Substitutions in a three-helix minibinder against a clostridial DnaJ domain-containing protein

The target was a DnaJ domain-containing protein from Clostridium, and the sequence used may cover only one domain of it. J domains are best known as partners of Hsp70 chaperones.

Target sequence: MMKFDVVVNYKGKEYVKLNEALGQANILGMTSKELKAVLRPVSTKLKGLGNTLYVLKTNVTNEPTQVDEEVVRLRKHKEDLLNENLRLREAINELYQEQVKIREEARIENKDLKEEVKKLKEEKIKFEIKIKRLEEDLEIAKMREEHWKKCSEEANAKYYDKITYDFSYELSKLIFDDCEPDIYDEVFLIYYQNKPNNEEELRKNYRQLVRKYHPDVYGDDRIFKQLETIKEAWSNELKY

The site lay mainly on target helices. One stretch, from Asn156 to Ile175, presented a greasy strip (Ile163, Phe167, Leu171, Leu174, Ile175) flanked by Tyr159, Tyr160 and the charged Asp166, Glu170 and Lys173. A second stretch supplied Glu232, Ala233, Asn236 and Glu237, with Tyr240 close by in a loop.

The binder was a minibinder of 75 residues folded as three helices.

Starting design: MNERLKKLKKLKNQMQEFMDKQSIEQLERARNEAIAYKNLVEKKADPDSEITKKALEIINELIEIIEKAIEEKES

Modelled complex:
């Protein structure tokens, strides 16, 4: 509470010295300079009291009005809102920059993946062509191996058949020992080529030979004379 | 003539060279044929002929070669 040594009643109102009020500015929570700025415009000289400036006592003893307190509160609230607005603007900008970064990284990754897919597709096609070519080559190689094997087996069989024929040819000379040399090849061919598998074929083959080489038909008995030996040889061979 | 016996011996040797290329079934058939010829020569050919005796020796050798080849394939 401010106290004043001099209180002047002038025209029904109480006045106090401005300098004495300024010396107590701290009671109002103000500096002397701040209080002077508020009170100086409303200060006056009183007639007969010299050059000393006075202010109404009510101007210094009253608490700030409710309106003045509202102005201070509104200024603080405005400052707080401006600071919050700034913080929100900064946060929005940071989120925007993060979004741009994420989009660019996704774009690059998508491009890289598309290139890798393209390369893998090209490589797959190359392998497919190579596999098909190898399968064809393998099939051809298998056919060539099979053919060569058959040719070799046929050649070996033919050679062995020739040796067997030649052995039989020379050995049978002992059996057809009364056969004239100039007809032996024909007699042996008759014997060797017409070998029966059973007794029925033997009788059939022998009967056909007797009919064919009979001297009355053939005009010569040299082969006919050998037919009994052929029949006996065939009969002996059927036992085994 | 000695020519016949020389041919038979050569042919026997040639048959021997091809034994390992023959199946057991082929060898058994060859053995049976050789036995049949042996019996036919013994029955029909002159038993006192030196050519007949030597030819039978060649046939017997062939039979032994075939039997040995069969045994080797069965082992």
């Amino acid at each position: 509470m401010m106290k004043f040594d001099v209180v002047v009643n002038y025209k029904g109102k109480e006045y106090v010295k401005l300098n004495e009020a300024l010396g107590q500015a701290n009671i109002l929570g103000m500096t002397s300079k701040e209080l002077k700025a508020v009170l100086r415009p409303v200060s006056t000289k009183l007639k007969g009291l010299g050059n000393t400036l006075y202010v109404l006592k009510t101007n210094v003893t009253n608490e700030p009005t409710q309106v003045d307190e509202e102005v201070v509160r509104l200024r603080k609230h405005k400052e707080d809102l401006l600071n919050e607005n700034l913080r929100l603007r900064e946060a929005i900008n940071e989120l925007y920059q993060e979004q741009v970064k994420i989009r660019e990284e996704a774009r690059i990754e998508n491009k890289d993946l598309k290139e890798e897919v393209k390369k893998l597709k090209e490589e797959k096609i190359k392998f497919e062509i190579k596999i098909k070519r190898l399968e064809e080559d393998l099939e051809i190689a298998k056919m060539r191996e099979e053919h060569w094997k058959k040719c070799s087996e046929e050649a070996n069989a033919k050679y062995y058949d020739k040796i067997t024929y030649d052995f039989s040819y020379e050995l049978s000379k002992l059996i057809f020992d009364d056969c004239e040399p100039d007809i032996y090849d024909e007699v042996f061919l008759i014997y060797y080529q017409n070998k029966p598998n059973n007794e029925e074929e033997l009788r059939k083959n022998y009967r056909q030979l007797v009919r064919k080489y009979h001297p009355d038909v053939y005009g010569d008995d040299r082969i006919f004379k050998q037919l009994e030996t052929i029949k006996e040889a065939w009969s002996n061979e059927l036992k085994y | 003539m000695n020519e016949r016996l020389k041919k038979l011996k050569k042919l026997k040797n040639q048959m021997q060279e091809f034994m390992d290329k023959q199946s057991i079934e082929q060898l058994e058939r060859a053995r049976n044929e050789a036995i049949a010829y042996k019996n036919l020569v013994e029955k029909k050919a002159d038993p006192d002929s030196e050519i007949t005796k030597k030819a039978l020796e060649i046939i017997n050798e062939l039979i032994e070669i075939i039997e040995k080849a069969i045994e080797e394939k069965e082992s």

In the starting model, Leu8, Leu11 and Met15 on the binder's first helix covered the target's Phe167 and its neighbours, while Lys7 formed a salt bridge with Glu170. On the second helix, Ala36, Tyr37, Asn39, Leu40 and Lys44 met both target stretches. The third helix added Ile59 against Leu171 and Leu62 against Phe167.

Each trial applied its substitutions to the best design so far, here called the incumbent. Structures and outcomes alike were computed, not measured: every effect was read from a predicted complex and judged at its interface. Whether any of these designs binds in reality is unknown.

1. Versus the incumbent, L8Y/L11F/K21S was predicted to bind far worse, and the incumbent was kept. Leu8 had rested on the target's Phe167, Glu170 and Leu171, and Leu11 on Ile163, Asp166 and Phe167; Lys21 only grazed Asn156. With all three replaced, the model no longer placed the binder reliably, so no new contacts could be read. The larger aromatic rings may have fitted poorly where two leucines had sat, but the trial did not separate the substitutions.

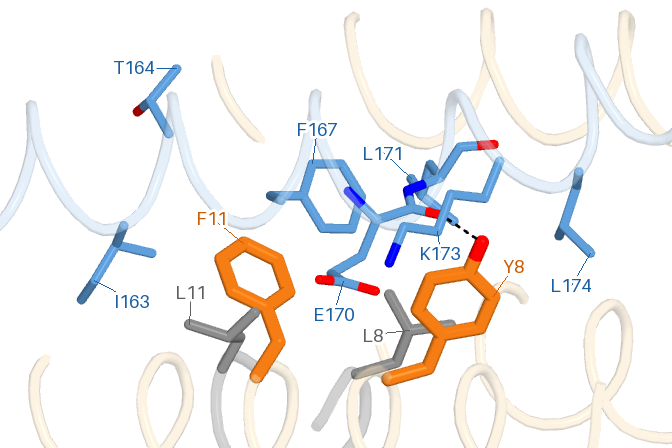
Close-up of L8Y and L11F, with target residues including Phe167, Glu170 and Leu171; old side chains are gray, new ones orange and the target's residues blue. The close-ups each come from a single predicted structure, whose polar contacts are dashed; the discussion ignores those that don't recur across predictions.

2. A quick pass on L8Q/A36S suggested a large loss of predicted binding, and the incumbent stayed. Leu8 had covered the target's Phe167 and Leu171. Ala36 had offered a hydrogen bond from its own backbone to Asn236 and had lain against Glu237 and Tyr240. The variant's placement was too uncertain to show what replaced these contacts. Glutamine's polar side chain was probably a poor substitute for leucine beside Phe167; the share due to Ser36 remained unknown.

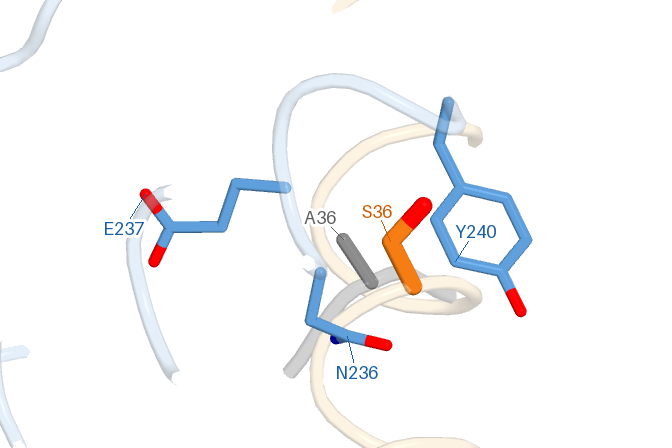
Close-up of A36S, the variant laid onto the earlier design's pose, near the target's Asn236, Glu237 and Tyr240.

3. L11N/A45V rendered the binder less potent in the computed ranking, and it was not carried forward. Asn11 gained a side-chain hydrogen bond to the backbone of the target's Asp166 and still touched Phe167, but contact with Ile163 disappeared. Val45 made only slight contact with Leu174, which Ala45 had met more fully. Tyr37 of the binder exchanged its hydrogen bond to Ser168 for one to Ser172. A plausible reason is that a polar asparagine repaid too little of the greasy contact leucine had made.

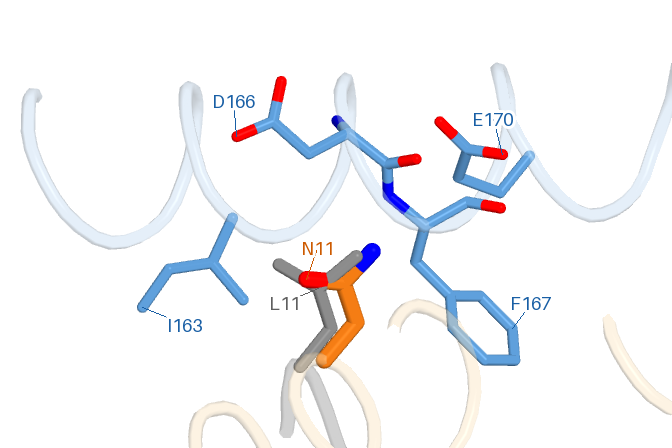
Close-up of L11N, with the target's Ile163, Asp166, Phe167 and Glu170.

4. The binder with K44L/I59F was predicted to be a weaker hit than the incumbent, which therefore remained in place. Lys44 had formed a salt bridge with the target's Glu232 and touched Ile175. Leu44 instead met Phe176, Tyr184 and Gln226. Phe59 kept Leu171 and added Phe167. Leucine has no charge with which to answer Glu232, which may have contributed, although the binder's neighbouring Lys43 took up a salt bridge to that residue.

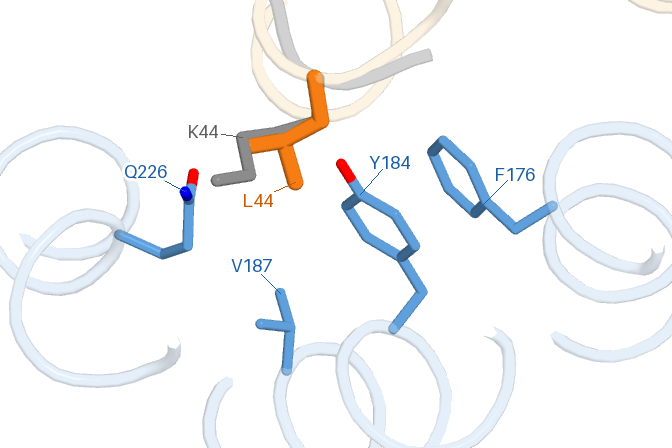
Close-up of K44L, the old binder laid onto the new pose, with the target's Phe176, Tyr184, Val187 and Gln226.

5. For N39E/I51F, predicted binding stayed put: the pair ranked about the same as the incumbent and was not adopted. Glu39 preserved both the hydrogen bond and the packing that Asn39 had made with the target's Tyr240. Phe51 settled against Leu174, which Ile51 had hardly reached. Elsewhere, the binder's Leu40 lost Asn236 and Val41 lost Leu171. These gains and losses may simply have offset one another.

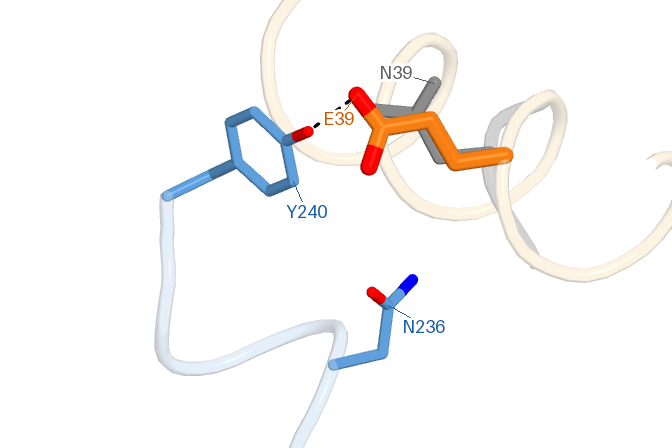
Close-up of N39E, with the target's Asn236 and Tyr240.

6. A further change was made to the binder, N39E/L40F/K44Y, and the predicted outcome was a decline; the incumbent stood. Glu39 again held the target's Tyr240, as it had in the neutral trial before, so suspicion fell more on the other two. Phe40 kept Ile175 and Ala233 but lost Asn236. Tyr44 scarcely met Glu232, where Lys44 had formed a salt bridge. An uncharged tyrosine cannot replace that charge pairing, a likely part of the loss.

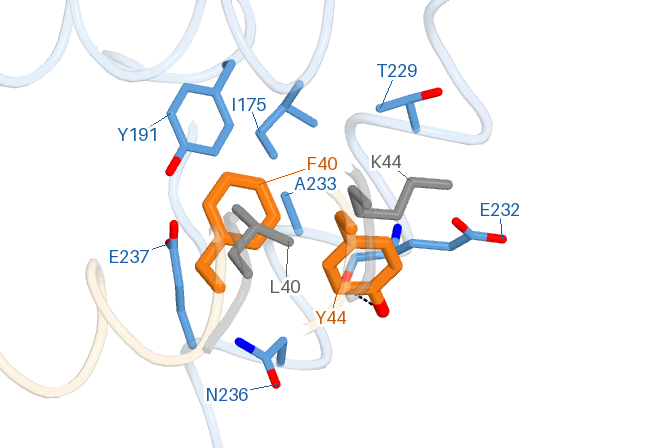
Close-up of L40F and K44Y, with target residues including Ile175, Glu232, Ala233 and Asn236.

7. Versus the incumbent, Q14D/M15F/L40R was predicted to bind far worse, and it was set aside. Gln14 had touched the target's Ile163. Met15 had spanned Tyr160, Ile163, Thr164 and Phe167, and Leu40 had covered Ile175, Ala233 and Asn236. The model lost a dependable placement, leaving no replacement contacts to interpret. Arginine's charge was probably ill suited to the greasy surface under Leu40, but the three effects could not be told apart.

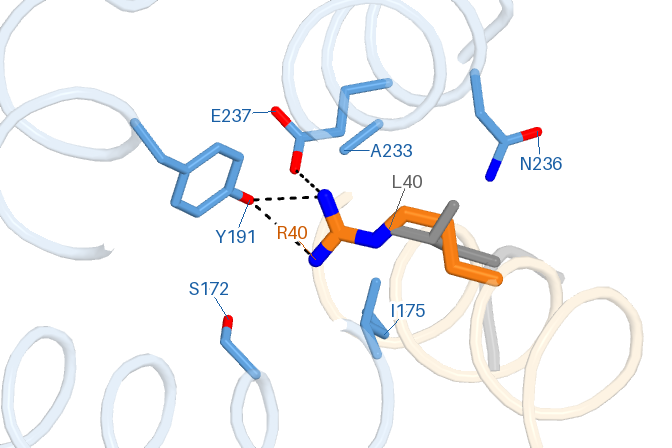
Close-up of L40R, with target residues including Ile175, Ala233 and Asn236.

8. A quick pass on A30N/L40M suggested a plain gain in predicted binding, and the pair became the new incumbent. Ala30 had hardly met the target's Tyr160; Asn30 packed against it and formed a hydrogen bond with it. Met40 kept Ile175, Ala233 and Asn236 and added Glu232. The binder's Gln26 also came to rest on Tyr160. The added contacts fitted the gain, though the trial could not say which substitution mattered more.

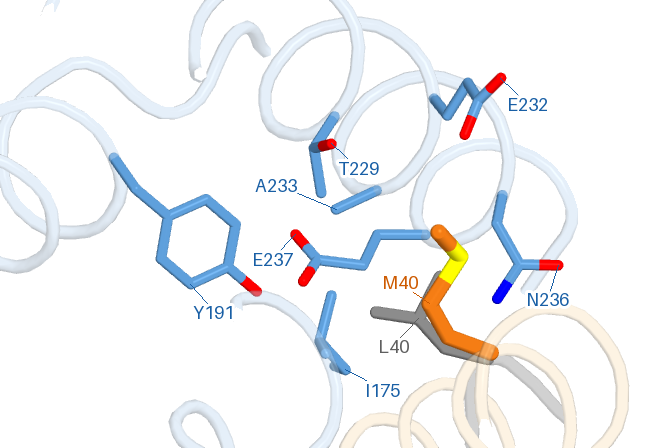
Close-up of L40M, with target residues including Ile175, Glu232, Ala233 and Asn236.

9. L8K/Q14E rendered the binder far less potent by prediction, so the incumbent was retained. Leu8 had lain on the target's Phe167, Glu170 and Leu171, and Gln14 on Ile163. Neither replacement could be followed, because the binder was no longer placed with confidence. A charged lysine was probably a poor exchange for leucine against Phe167 and Leu171, while the effect of Glu14 stayed hidden behind it.

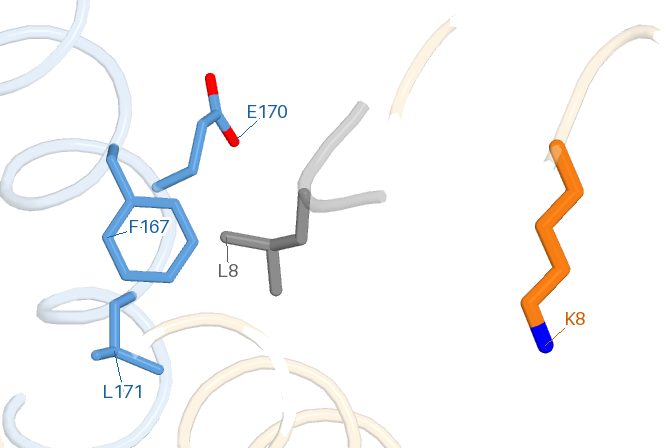
Close-up of L8K, the variant laid onto the earlier design's pose, with the target's Phe167, Glu170 and Leu171.

10. The binder with Y37F/M40I was predicted to be a weaker hit than the incumbent and was not kept. Tyr37 had formed a hydrogen bond with the target's Tyr191. Phe37 still packed against Tyr191, Ser168, Leu171 and Ile175, but without a hydroxyl it could not make that bond. Ile40 lost Asn236, and the backbone hydrogen bond from the binder's Ala36 to the same residue also vanished. These lost polar contacts may explain the decline.

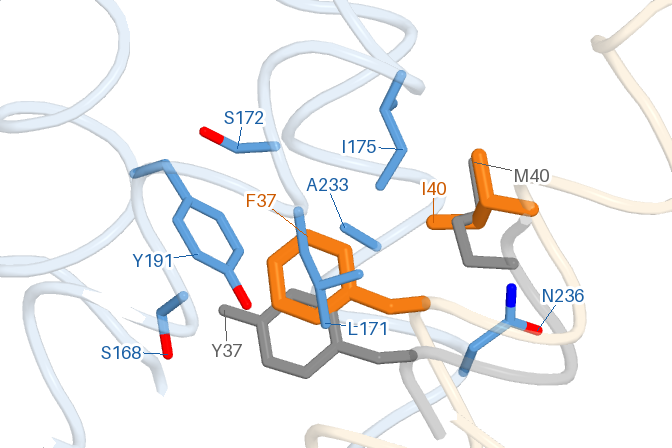
Close-up of Y37F and M40I, with target residues including Ser168, Leu171, Ile175, Tyr191 and Asn236.

11. For R4N/Q22E/N30G, predicted binding went down, and the incumbent held its place. Arg4 had packed against the target's Lys173, whereas Asn4 made only slight contact there and with Glu170. Glu22 still lay on Tyr160. Gly30, having no side chain, gave up the hydrogen bond and packing that Asn30 had supplied to Tyr160, and the binder's Gln26 left that tyrosine too. The thinner contact around Tyr160 was a reasonable, though unisolated, explanation.

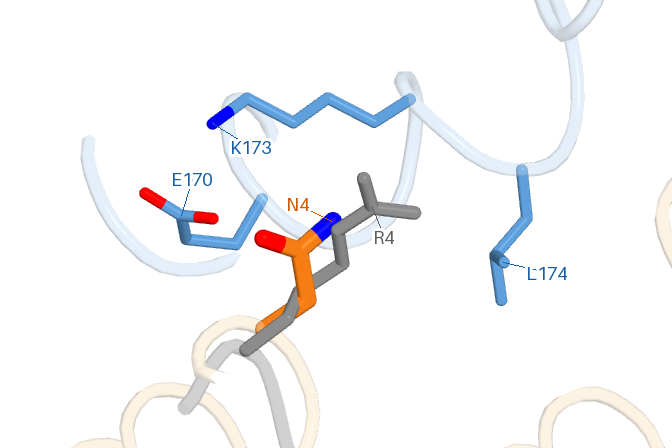
Close-up of R4N, with the target's Glu170, Lys173 and Leu174.

12. The next change to the binder was Q14K/A36R, with a predicted decline as the outcome; it was not adopted. Lys14 kept the contact with the target's Ile163. Arg36 still met Glu237 and Tyr240, yet the backbone hydrogen bond from position 36 to Asn236 was gone. The binder's Tyr37 also lost its hydrogen bond to Tyr191. Arginine's bulk may have disturbed a closely fitted part of the interface, and its charge, opposite to that of Glu237, did not visibly compensate.

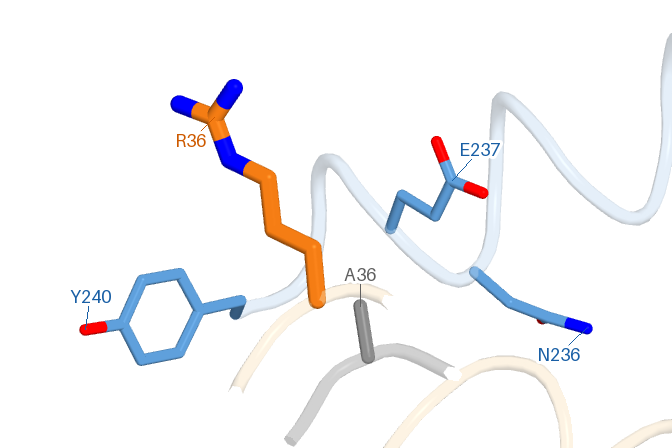
Close-up of A36R, with the target's Asn236, Glu237 and Tyr240.

13. Versus the incumbent, L11Q/I51M/I58R was predicted to bind far worse, and the incumbent remained. Leu11 had covered the target's Ile163, Asp166 and Phe167, Ile58 had also leaned on Phe167, and Ile51 had only skimmed Leu174. No trustworthy placement was left from which to read new contacts. Placing polar glutamine and charged arginine around the greasy Phe167 was the likeliest cause, with the two contributions unresolved.

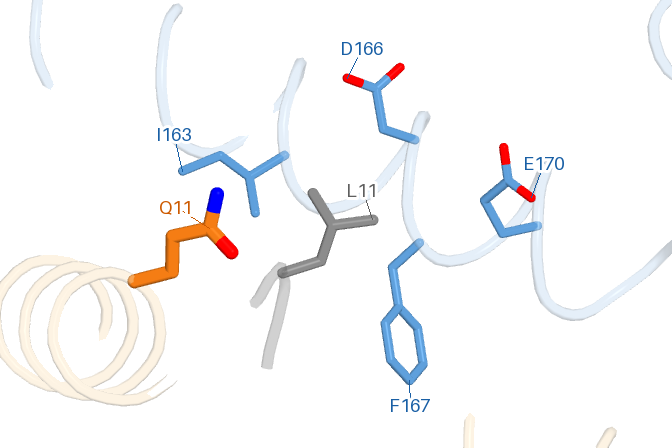
Close-up of L11Q, the variant laid onto the earlier design's pose, with the target's Ile163, Asp166, Phe167 and Glu170.

14. A quick pass on L8K/K12V/K21V suggested a large loss of predicted binding, and the design was dropped. Here the pose survived. Lys8 formed a side-chain hydrogen bond to the backbone of the target's Glu170 and kept Leu171, but lost Phe167. Val12 packed against Phe167 instead, while Val21 made less of Asn156 than Lys21 had. New polar contacts from the binder's Gln22 to Tyr160 and Glu33 to Lys195 did not rescue the ranking. Lysine's charge probably suited this greasy patch badly.

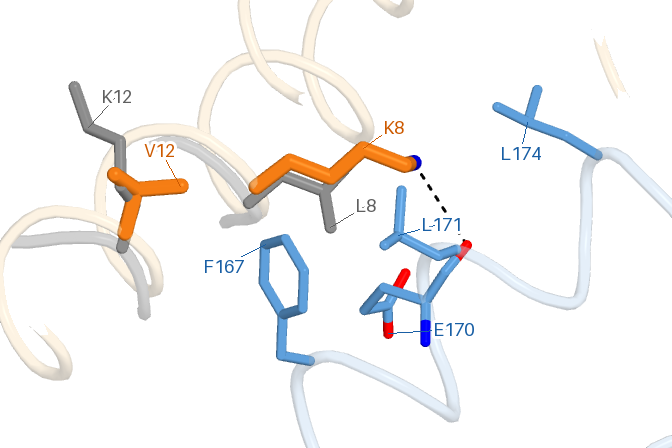
Close-up of L8K and K12V, with the target's Phe167, Glu170, Leu171 and Leu174.

15. L11M/K21A/L27A rendered the binder far less potent by prediction, and the incumbent was kept. Met11 retained all three of leucine's partners on the target: Ile163, Asp166 and Phe167. Ala21 made less contact with Asn156, Ala27 lost a marginal touch on Tyr160, and the binder's Gln26 also left Tyr160. These losses looked too small for so large a drop; the contacts did not explain it.

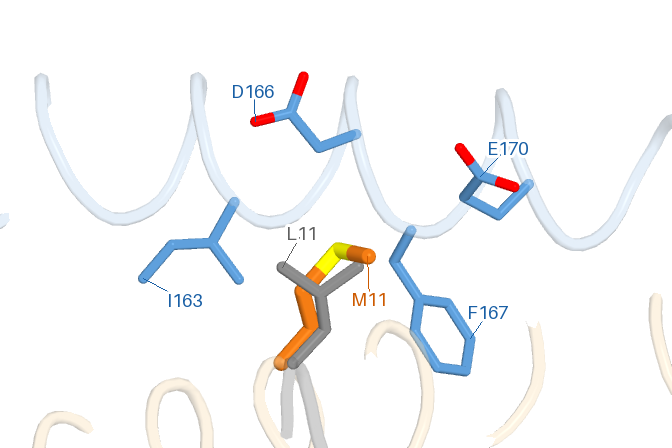
Close-up of L11M, with the target's Ile163, Asp166, Phe167 and Glu170.

16. The binder with K7W/Q14N/N32L was predicted to be a far weaker hit than the incumbent, which stayed unchanged. Lys7 had paired its charge with the target's Glu170, Gln14 had touched Ile163, and Asn32 had hardly reached Tyr240. The model could not settle the variant at the site. Tryptophan carries no charge to pair with Glu170, which may have contributed, but the trial did not isolate it.

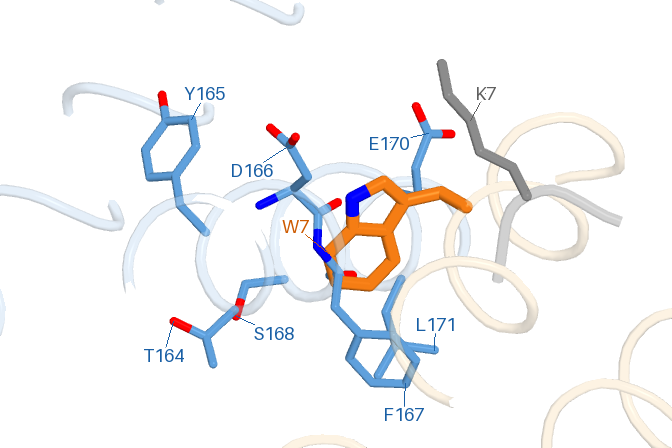
Close-up of K7W, the variant laid onto the earlier design's pose, with target residues including Asp166, Phe167, Glu170 and Leu171.

17. For R4Q/F18L/V41I, predicted binding went up plainly, and the triple became the new incumbent. Arg4 had packed against the target's Lys173; Gln4 instead made a side-chain hydrogen bond to the backbone of Glu170. Leu18 kept Tyr159 and exchanged Asn156 for Tyr160. Ile41 held Leu174 as Val41 had. The new hydrogen bond may have helped, as may the end of arginine's like-charged contact with Lys173, but credit could not be divided among the three.

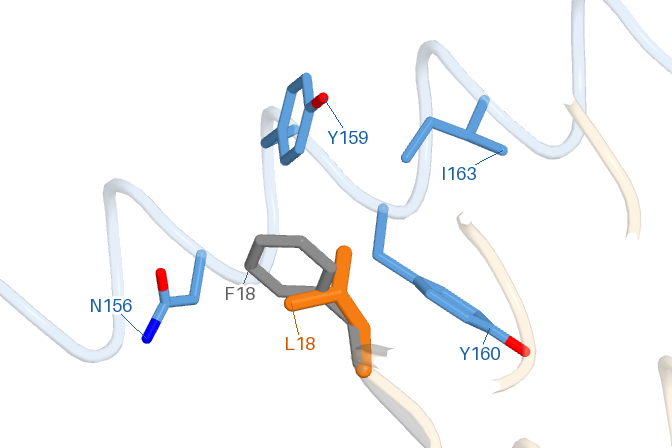
Close-up of F18L, with the target's Asn156, Tyr159, Tyr160 and Ile163.

18. The last change to the binder was L11I/A36D, and the predicted outcome was a decline, leaving the incumbent in place. Ile11 kept the target's Asp166 and Phe167 but lost Ile163. Asp36 preserved the backbone hydrogen bond to Asn236 and the contact with Glu237, yet lost Tyr240. The binder's Tyr37 again gave up its hydrogen bond to Tyr191. An acidic side chain beside the acidic Glu237 was probably unfavourable, though Ile11 may have shared the blame.

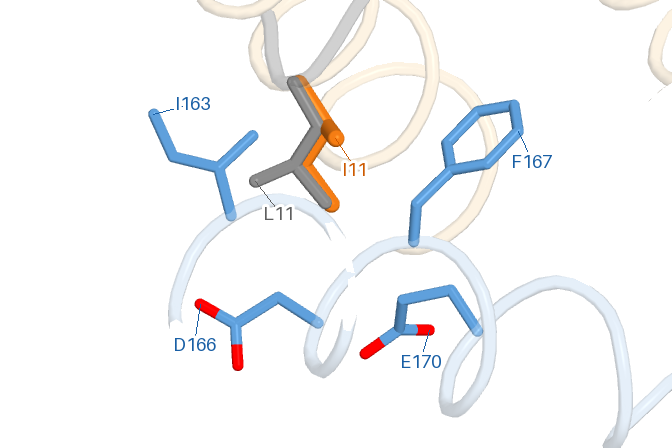
Close-up of L11I, with the target's Ile163, Asp166, Phe167 and Glu170.

The best design overall was therefore the product of trial 17, which differed from the start by R4Q, F18L, A30N, L40M and V41I. It was predicted to bind better than the starting design, with a confidently modelled interface.

Final design: MNEQLKKLKKLKNQMQELMDKQSIEQLERNRNEAIAYKNMIEKKADPDSEITKKALEIINELIEIIEKAIEEKES

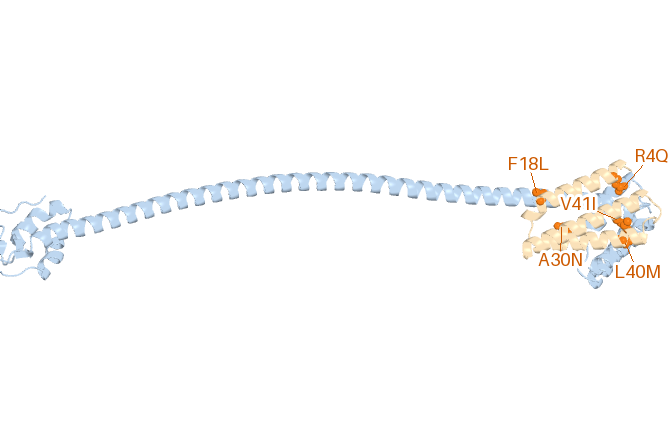
The whole final complex, with the target pale blue, the binder pale orange and the side chains that differ from the start shown as orange spheres.

Taken together, the predictions favoured a binder whose first helix laid a greasy face along the target's Ile163, Phe167 and Leu171. Leu8 and Leu11 were central to it. Tyrosine, glutamine and lysine at position 8 all appeared in trials that fell far behind, so polar or charged groups were best avoided there. At position 11, phenylalanine, asparagine, glutamine, methionine and isoleucine all came with losses, which favoured keeping leucine, although every one had company and the methionine result was unexplained. Lys7 was best left to pair with Glu170.

On the second helix, the predictions favoured a small residue at position 36, where alanine outlasted serine, arginine and aspartate, and a tyrosine at 37 to reach Tyr191. Position 40 wanted a flexible, greasy side chain: methionine came with a gain, while phenylalanine, arginine and isoleucine came with losses. Lys44 suited the acidic Glu232, and both uncharged replacements accompanied declines. Asn30 offered Tyr160 a hydrogen bond, and position 39 appeared to tolerate glutamate as well as asparagine.

At the edge, Gln4, Leu18 and Ile41 were favoured as a set, not individually. Replacing Lys21 coincided with large losses each time, but its slight contacts gave no clear reason. Because substitutions were always tried in combination, these preferences remain predictions about positions, not proven effects of single residues.